Q: The target is a DUF2384 domain-containing protein: MRDELLKTRWESLQKKLSDQFADGEQMDLDAIIYMVGVQELGKPQAKFKKDDKINLMHIAICTLLEPYGFYEFDFIDEEGWPHFTNTSKLPALKAGEQTVLMKEALVSYFLKREYIV

The starting design is a 94-residue minibinder: SKRERELEAAADVVADQVVEAFAEPEPPTISEAIVFALLQFLNVGAEMGLRLPISDVLTFAKALIEELREKAKKVDPKTAKSIKEFIKEFEKLV

Folding the sequences together gives this model.
């Protein structure tokens, strides 16, 4: 089914990222989203403070959902942080449904960048 | 302030959603719940007409932790355990 293809691609993505970046440990959904935030800011992870982690995850979520029309880029502030506008098009989702959406968005993000096949 | 009250109200709504998620027959993992809470903050804020500047995310996160501590006192022990584990991991982001 469609869920089986997503599951396979997600597991492939998760393993590849874990092998490359987590030194033998598994990166879970939150860690992968955090890493996307770091990548989108274009700064080395070492330059981010503890307080920046949640902001990076927020930015990643908006970035991942922008191709779906759920968020739109607005502006970059004086500190270099991007800001997004909610388009109100994302329907209310249960936790499990939201997990599927975020995994689809991540798989799509990395497929587009040719990180996985 | 008015802004803090709005963010606390959003945190209360999201906290209820997190509690409901952990009470499901197939609850999320802690990692999935963290992502769920952050996205739900975005959705609830939009429904409340809040513009979501990056500074609000941290204030929300702190308010969510406090709301969840209170709600953990009022649920079954299995759900309470999941909430306490969520708080432990979520605090690392704050």
């Amino acid at each position: 089914m469609r869920d089986e293809l997503l599951k396979t691609r997600w597991e492939s993505l998760q393993k590849k990222l874990s092998d490359q970046f987590a030194d033998g440990e598994q990166m879970d959904l939150d860690a992968i989203i955090y890493m996307v935030g770091v990548q989108e800011l274009g700064k080395p992870q070492a330059k981010f403070k503890k307080d920046d982690k949640i902001n990076l995850m927020h930015i990643a979520i908006c970035t991942l959902l922008e191709p779906y029309g759920f968020y739109e880029f607005d502006f970059i502030d004086e500190e270099g942080w991007p800001h997004f506008t909610n388009t109100s098009k994302l329907p209310a989702l249960k936790a499990g449904e939201q997990t599927v959406l975020m995994k689809e968005a991540l798989v799509s993000y990395f497929l587009k960048r040719e990180y996985i096949v | 302030s008015k802004r803090e009250r709005e963010l606390e109200a959003a945190a209360d709504v999201v906290a209820d959603q997190v509690v409901e998620a952990f009470a499901e027959p197939e609850p999320p993992t802690i990692s999935e719940a963290i992502v769920f809470a952050l996205l739900q903050f975005l959705n609830v804020g939009a429904e409340m007409g809040l513009r979501l500047p990056i500074s609000d995310v941290l204030t929300f996160a702190k308010a969510l932790i406090e709301e969840l501590r209170e709600k953990a006192k009022k649920v079954d022990p299995k759900t309470a355990k999941s909430i306490k584990e969520f708080i432990k991991e979520f605090e690392k982001l704050v």

How does it sit?

A: Binder helix 2 supplies most contacts. Its S31, Q40 and N43 hydrogen-bond to target D30, Q98 and Y71, while its V35, F36, L38, L39 and L42 cover largely nonpolar surface. Binder helices 3 and 4 gather around target I54. Every structure and outcome here is a computed estimate, plausible but unmeasured.

Q: The first trial makes two binder substitutions, L to A at position 42 and I to L at position 54. Is binding up, down or flat?

A: Flat, as predicted, so the starting design remains the template, the best so far. Binder A42 loses target H58 but keeps Y71 and gains a backbone hydrogen bond to N86. Binder L54 picks up target H58, perhaps compensating.

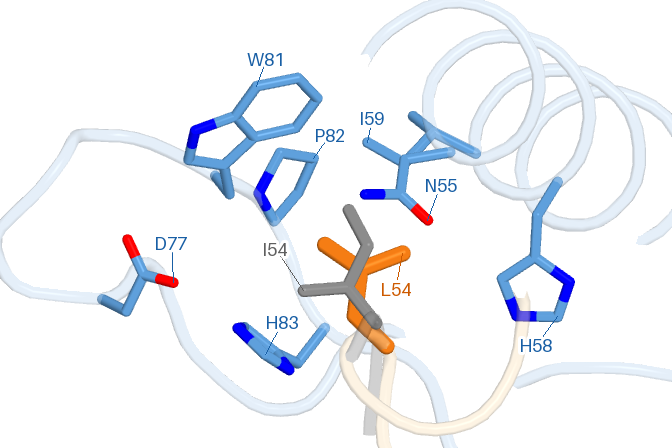
I to L at position 54 near target N55, H58 and W81, with the old side chain gray, the new orange and target residues blue. Here and below, any dashes link polar atoms that lie close in one sampled model; the text follows the consensus of the predictions, so the two can differ.

Q: What would you anticipate from L to I at position 42 with K to W at position 92?

A: Essentially no predicted change, and the template stays. Binder I42 adds target I61 and C62, and binder W92 engages target K53, yet the extra contacts bring no evident benefit.

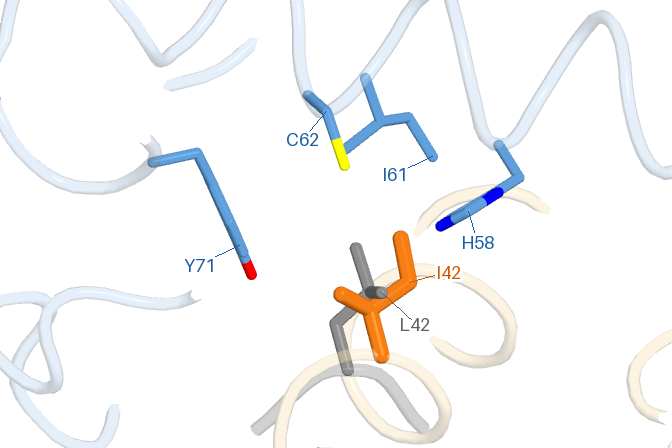
L to I at position 42, with target H58, I61, C62 and Y71.

Q: What's the likely effect of N to W at position 43?

A: A predicted loss in binding. Binder W43 trades the hydrogen bond to target Y71 for contact with target L90, P91 and A92. Binder L39 and A46 also lose contacts, suggesting that the bulky ring disturbs its neighbors.

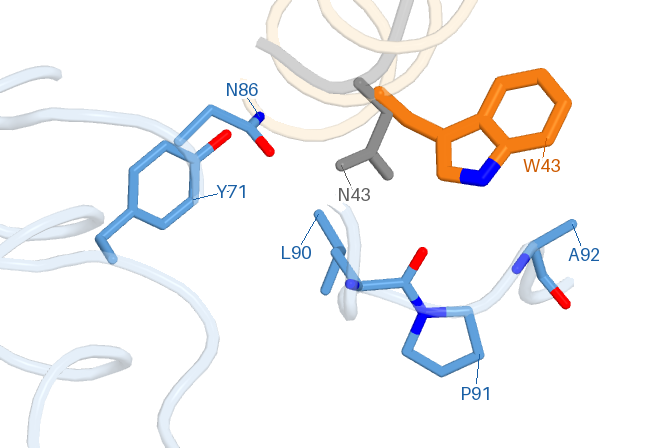
N to W at position 43, with target Y71, L90, P91 and A92.

Q: Does F to L at position 36, with F to M at position 90, hurt binding?

A: Yes, it is predicted to. Binder L36 still meets target A95 and Q98, but binder M90 only grazes target I54, where phenylalanine rests in the template. Either lost ring could be responsible.

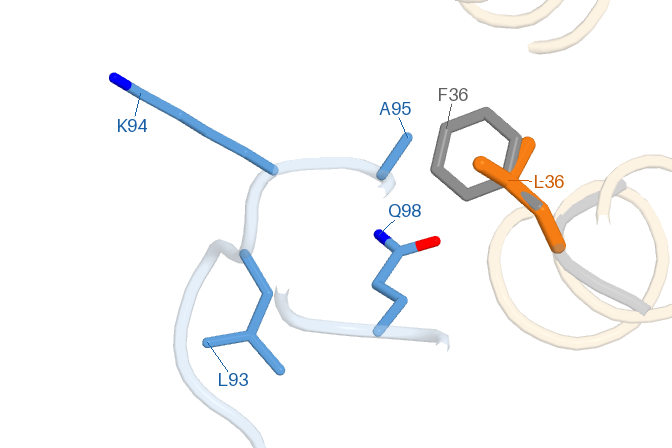
F to L at position 36, with target A95 and Q98.

Q: Can you tell me whether A to L at position 21, with E to K at position 91, damages the interface?

A: Yes, modelled binding suffers. Binder L21 reaches target A95, and binder K91 remains marginal beside target K50, where like charges may repel. Binder L39 and N43 both lose target Y71. Neither substitution can be blamed alone.

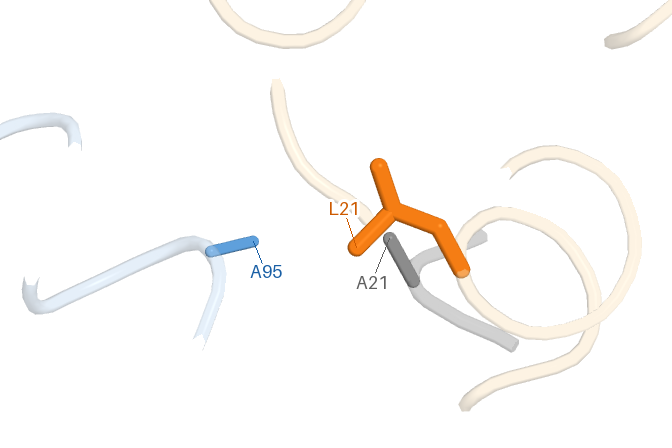
A to L at position 21, with target A95.

Q: Is the interaction likely to be reinforced by L to I at position 39 with I to L at position 54?

A: Yes, reinforcement is predicted, and this becomes the template. Binder I39 keeps target Q98 and exchanges L65, Y71 and L90 for I61 and M102, which may suit its branched shape. Binder L54 swaps target I59 for H58. The pair gains even though binder N43 loses its hydrogen bond.

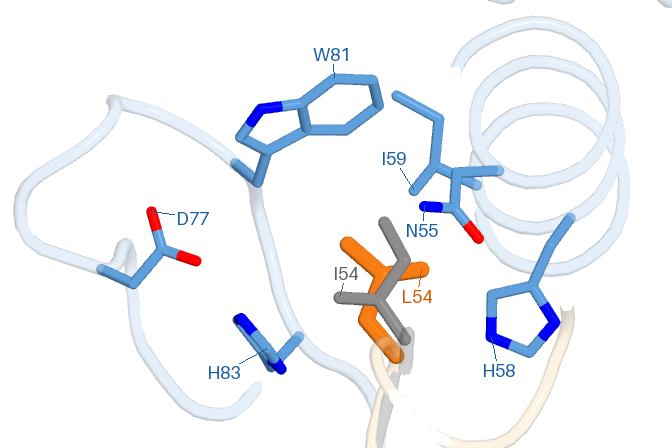
I to L at position 54, with target N55, H58, W81 and H83.

Q: Up, down or flat after A to V at position 61?

A: Predicted binding is down. Binder A61 only brushes target I54, whereas valine presses against it. Added bulk may keep the surrounding surfaces from settling together.

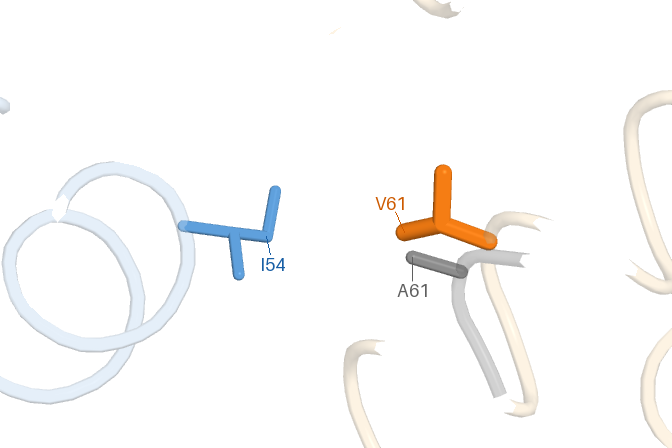
A to V at position 61, with target I54.

Q: What would you expect from L to R at position 38 with L to F at position 54?

A: A large predicted decline. Binder R38 hydrogen-bonds to the backbone of target I54 but loses M57 and I61. Binder F54 adds target I59, while binder V57 loses target H58. Burying a charge in a nonpolar patch is probably costly, though the larger ring may contribute.

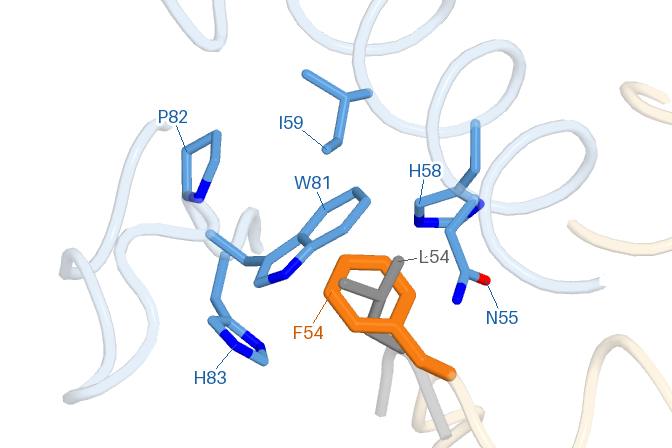
L to F at position 54, with target H58, I59, W81 and H83.

Q: What's the likely effect of F to M at position 36 with A to E at position 61?

A: Weaker computed binding. Binder M36 keeps target A95 and Q98, but binder Q40 loses its hydrogen bond. Binder E61 brings bulk and charge against nonpolar target I54, a plausible penalty that this trial doesn't isolate.

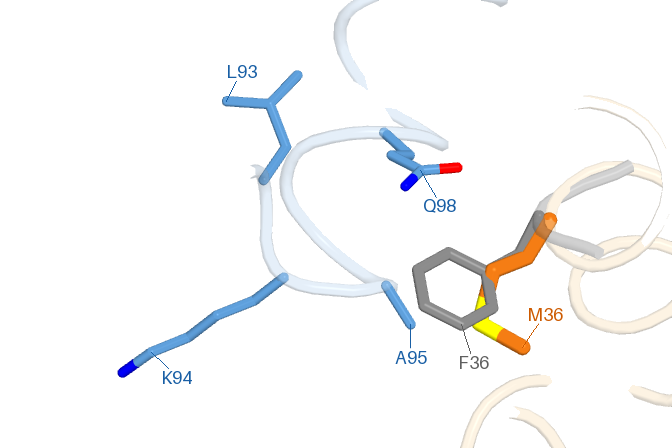
F to M at position 36, with target A95 and Q98.

Q: Does I to V at position 34, with F to V at position 36, hurt binding?

A: Yes, severely in the prediction. Binder V34 stays at the fringe of target D30 and M57, and binder V36 retains target A95 and Q98. Binder E32 even gains a salt bridge to target K103. These contacts don't explain the drop, although smaller side chains could leave gaps.

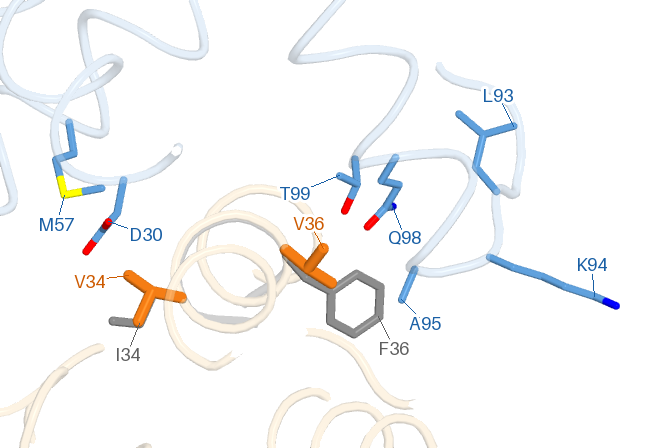
F to V at position 36 and I to V at position 34, with target D30, M57, A95 and Q98.

Q: Would L to Y at position 42, with R to K at position 51, damage the interface?

A: No, binding is expected to hold, and the template stays. Binder Y42 loses target Y71 but keeps H58 and the backbone hydrogen bond to N86 already present in this template. Binder position 51, in a loop, has no lasting contact either way.

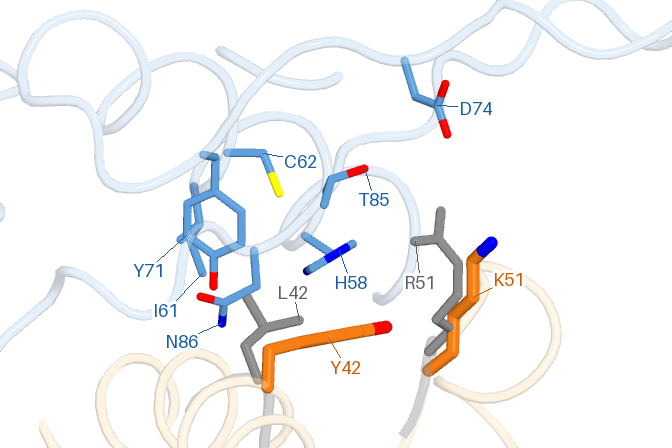
L to Y at position 42 and R to K at position 51, with target H58, Y71 and N86.

Q: Is A to G at position 61 likely to reinforce the interaction?

A: Yes, predicted binding improves, and G61 joins the template. Like alanine, it hardly meets target I54, so no new contact explains the gain. Given the valine and glutamate results, this spot appears to need clearance.

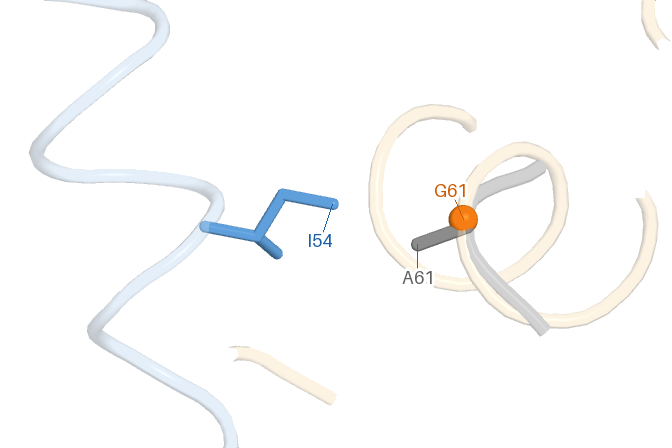
A to G at position 61, with target I54.

Q: Up, down or flat after A to V at position 10 with L to G at position 42?

A: Up in the prediction, and both enter the template. Binder G42 gives up target H58 and Y71 but keeps its backbone bond to N86. Binder F41 now reaches target H58, and binder L54 adds target I59, perhaps because the helices seat differently. Binder V10, in helix 1, makes no sustained target contact but could act through the fold.

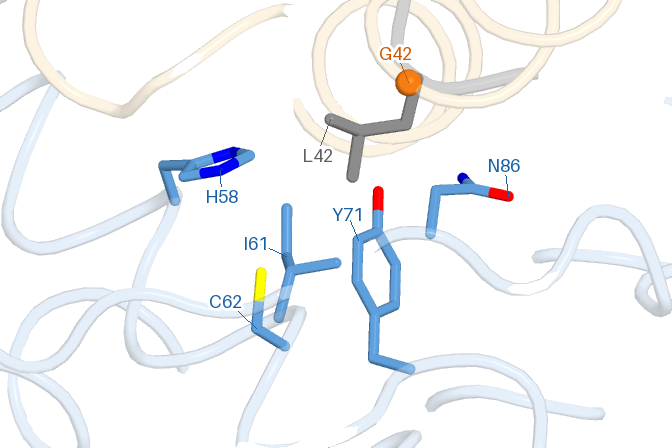
L to G at position 42, with target H58, Y71 and N86.

Q: What would you anticipate from L to F at position 38?

A: Essentially unchanged modelled binding, so the template keeps leucine. Binder F38 covers the same target I54, M57 and I61, suggesting that this patch accepts either hydrophobic shape.

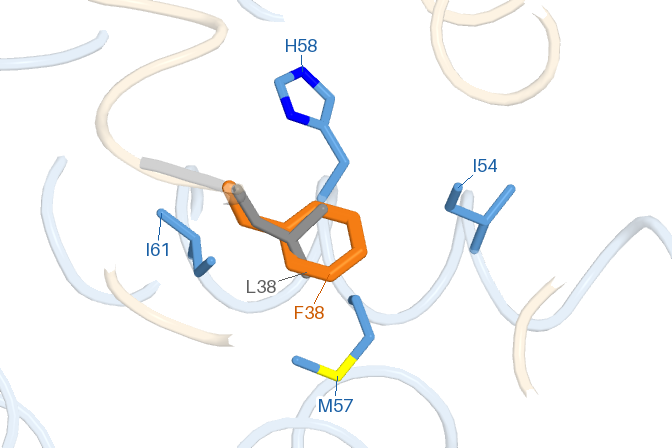
L to F at position 38, with target I54, M57 and I61.

Q: What's the likely effect of I to L at position 39 with V to I at position 44?

A: No real change is predicted, and the template stands. Binder L39 keeps target Q98 and trades I61 and M102 for L90, while binder I44 forms no persistent contact. Isoleucine at 39 therefore seems dispensable in this setting.

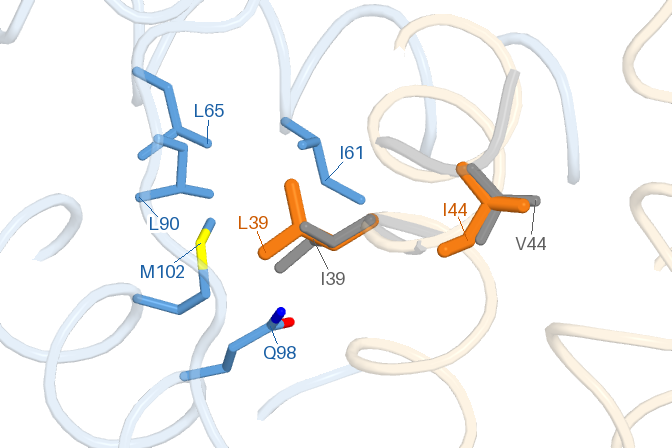
I to L at position 39 and V to I at position 44, with target I61, L90, Q98 and M102.

Q: Does A to Y at position 46, with L to P at position 58, hurt binding?

A: No, predicted binding is essentially unchanged, and neither is kept. Binder Y46 lies along target N86 through K89, and binder P58 adds target N55 to D51 and I54. Proline can strain a helix, which might offset the added contacts.

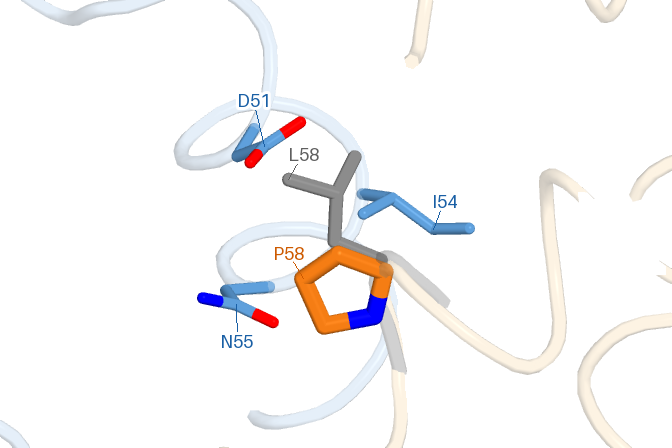
L to P at position 58, with target D51, I54 and N55.

Q: Which design ranks best overall?

A: The one carrying V10, I39, G42, L54 and G61, which ranks far above the start and has a confidently predicted interface: SKRERELEAVADVVADQVVEAFAEPEPPTISEAIVFALIQFGNVGAEMGLRLPLSDVLTFGKALIEELREKAKKVDPKTAKSIKEFIKEFEKLV

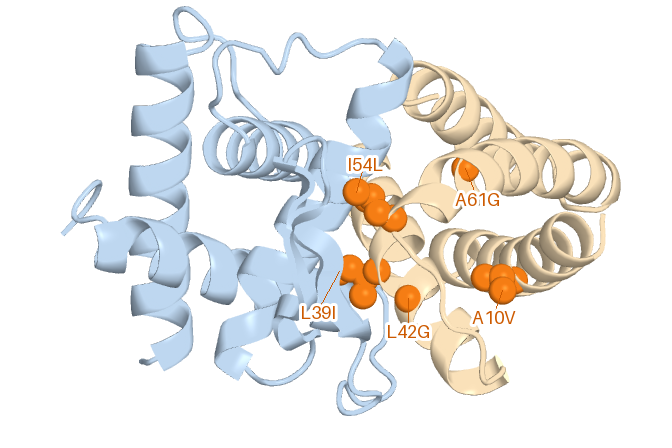
The final complex, with the target pale blue, the binder pale orange and side chains differing from the start as orange spheres.

Q: What does this target want from a binder?

A: The predictions favor a hydrophobic face on binder helix 2: V35 against target L29 and I33, leucine or phenylalanine at 38 against target M57 and I61, and isoleucine or leucine at 39 beside target Q98. They favor keeping binder F36, although every replacement comes paired with another substitution. Binder S31 and Q40 supply hydrogen bonds to target D30 and Q98. Binder L54 fits by target H58 and W81, while nonpolar binder V57, L58, F90 and L93 surround target I54.

Small residues matter too: glycine ranks best at binder position 61, and position 42 needs no large side chain. In the binder, the predictions discourage bulk at 61, tryptophan at 43 and, less certainly, charge at 38 or 61.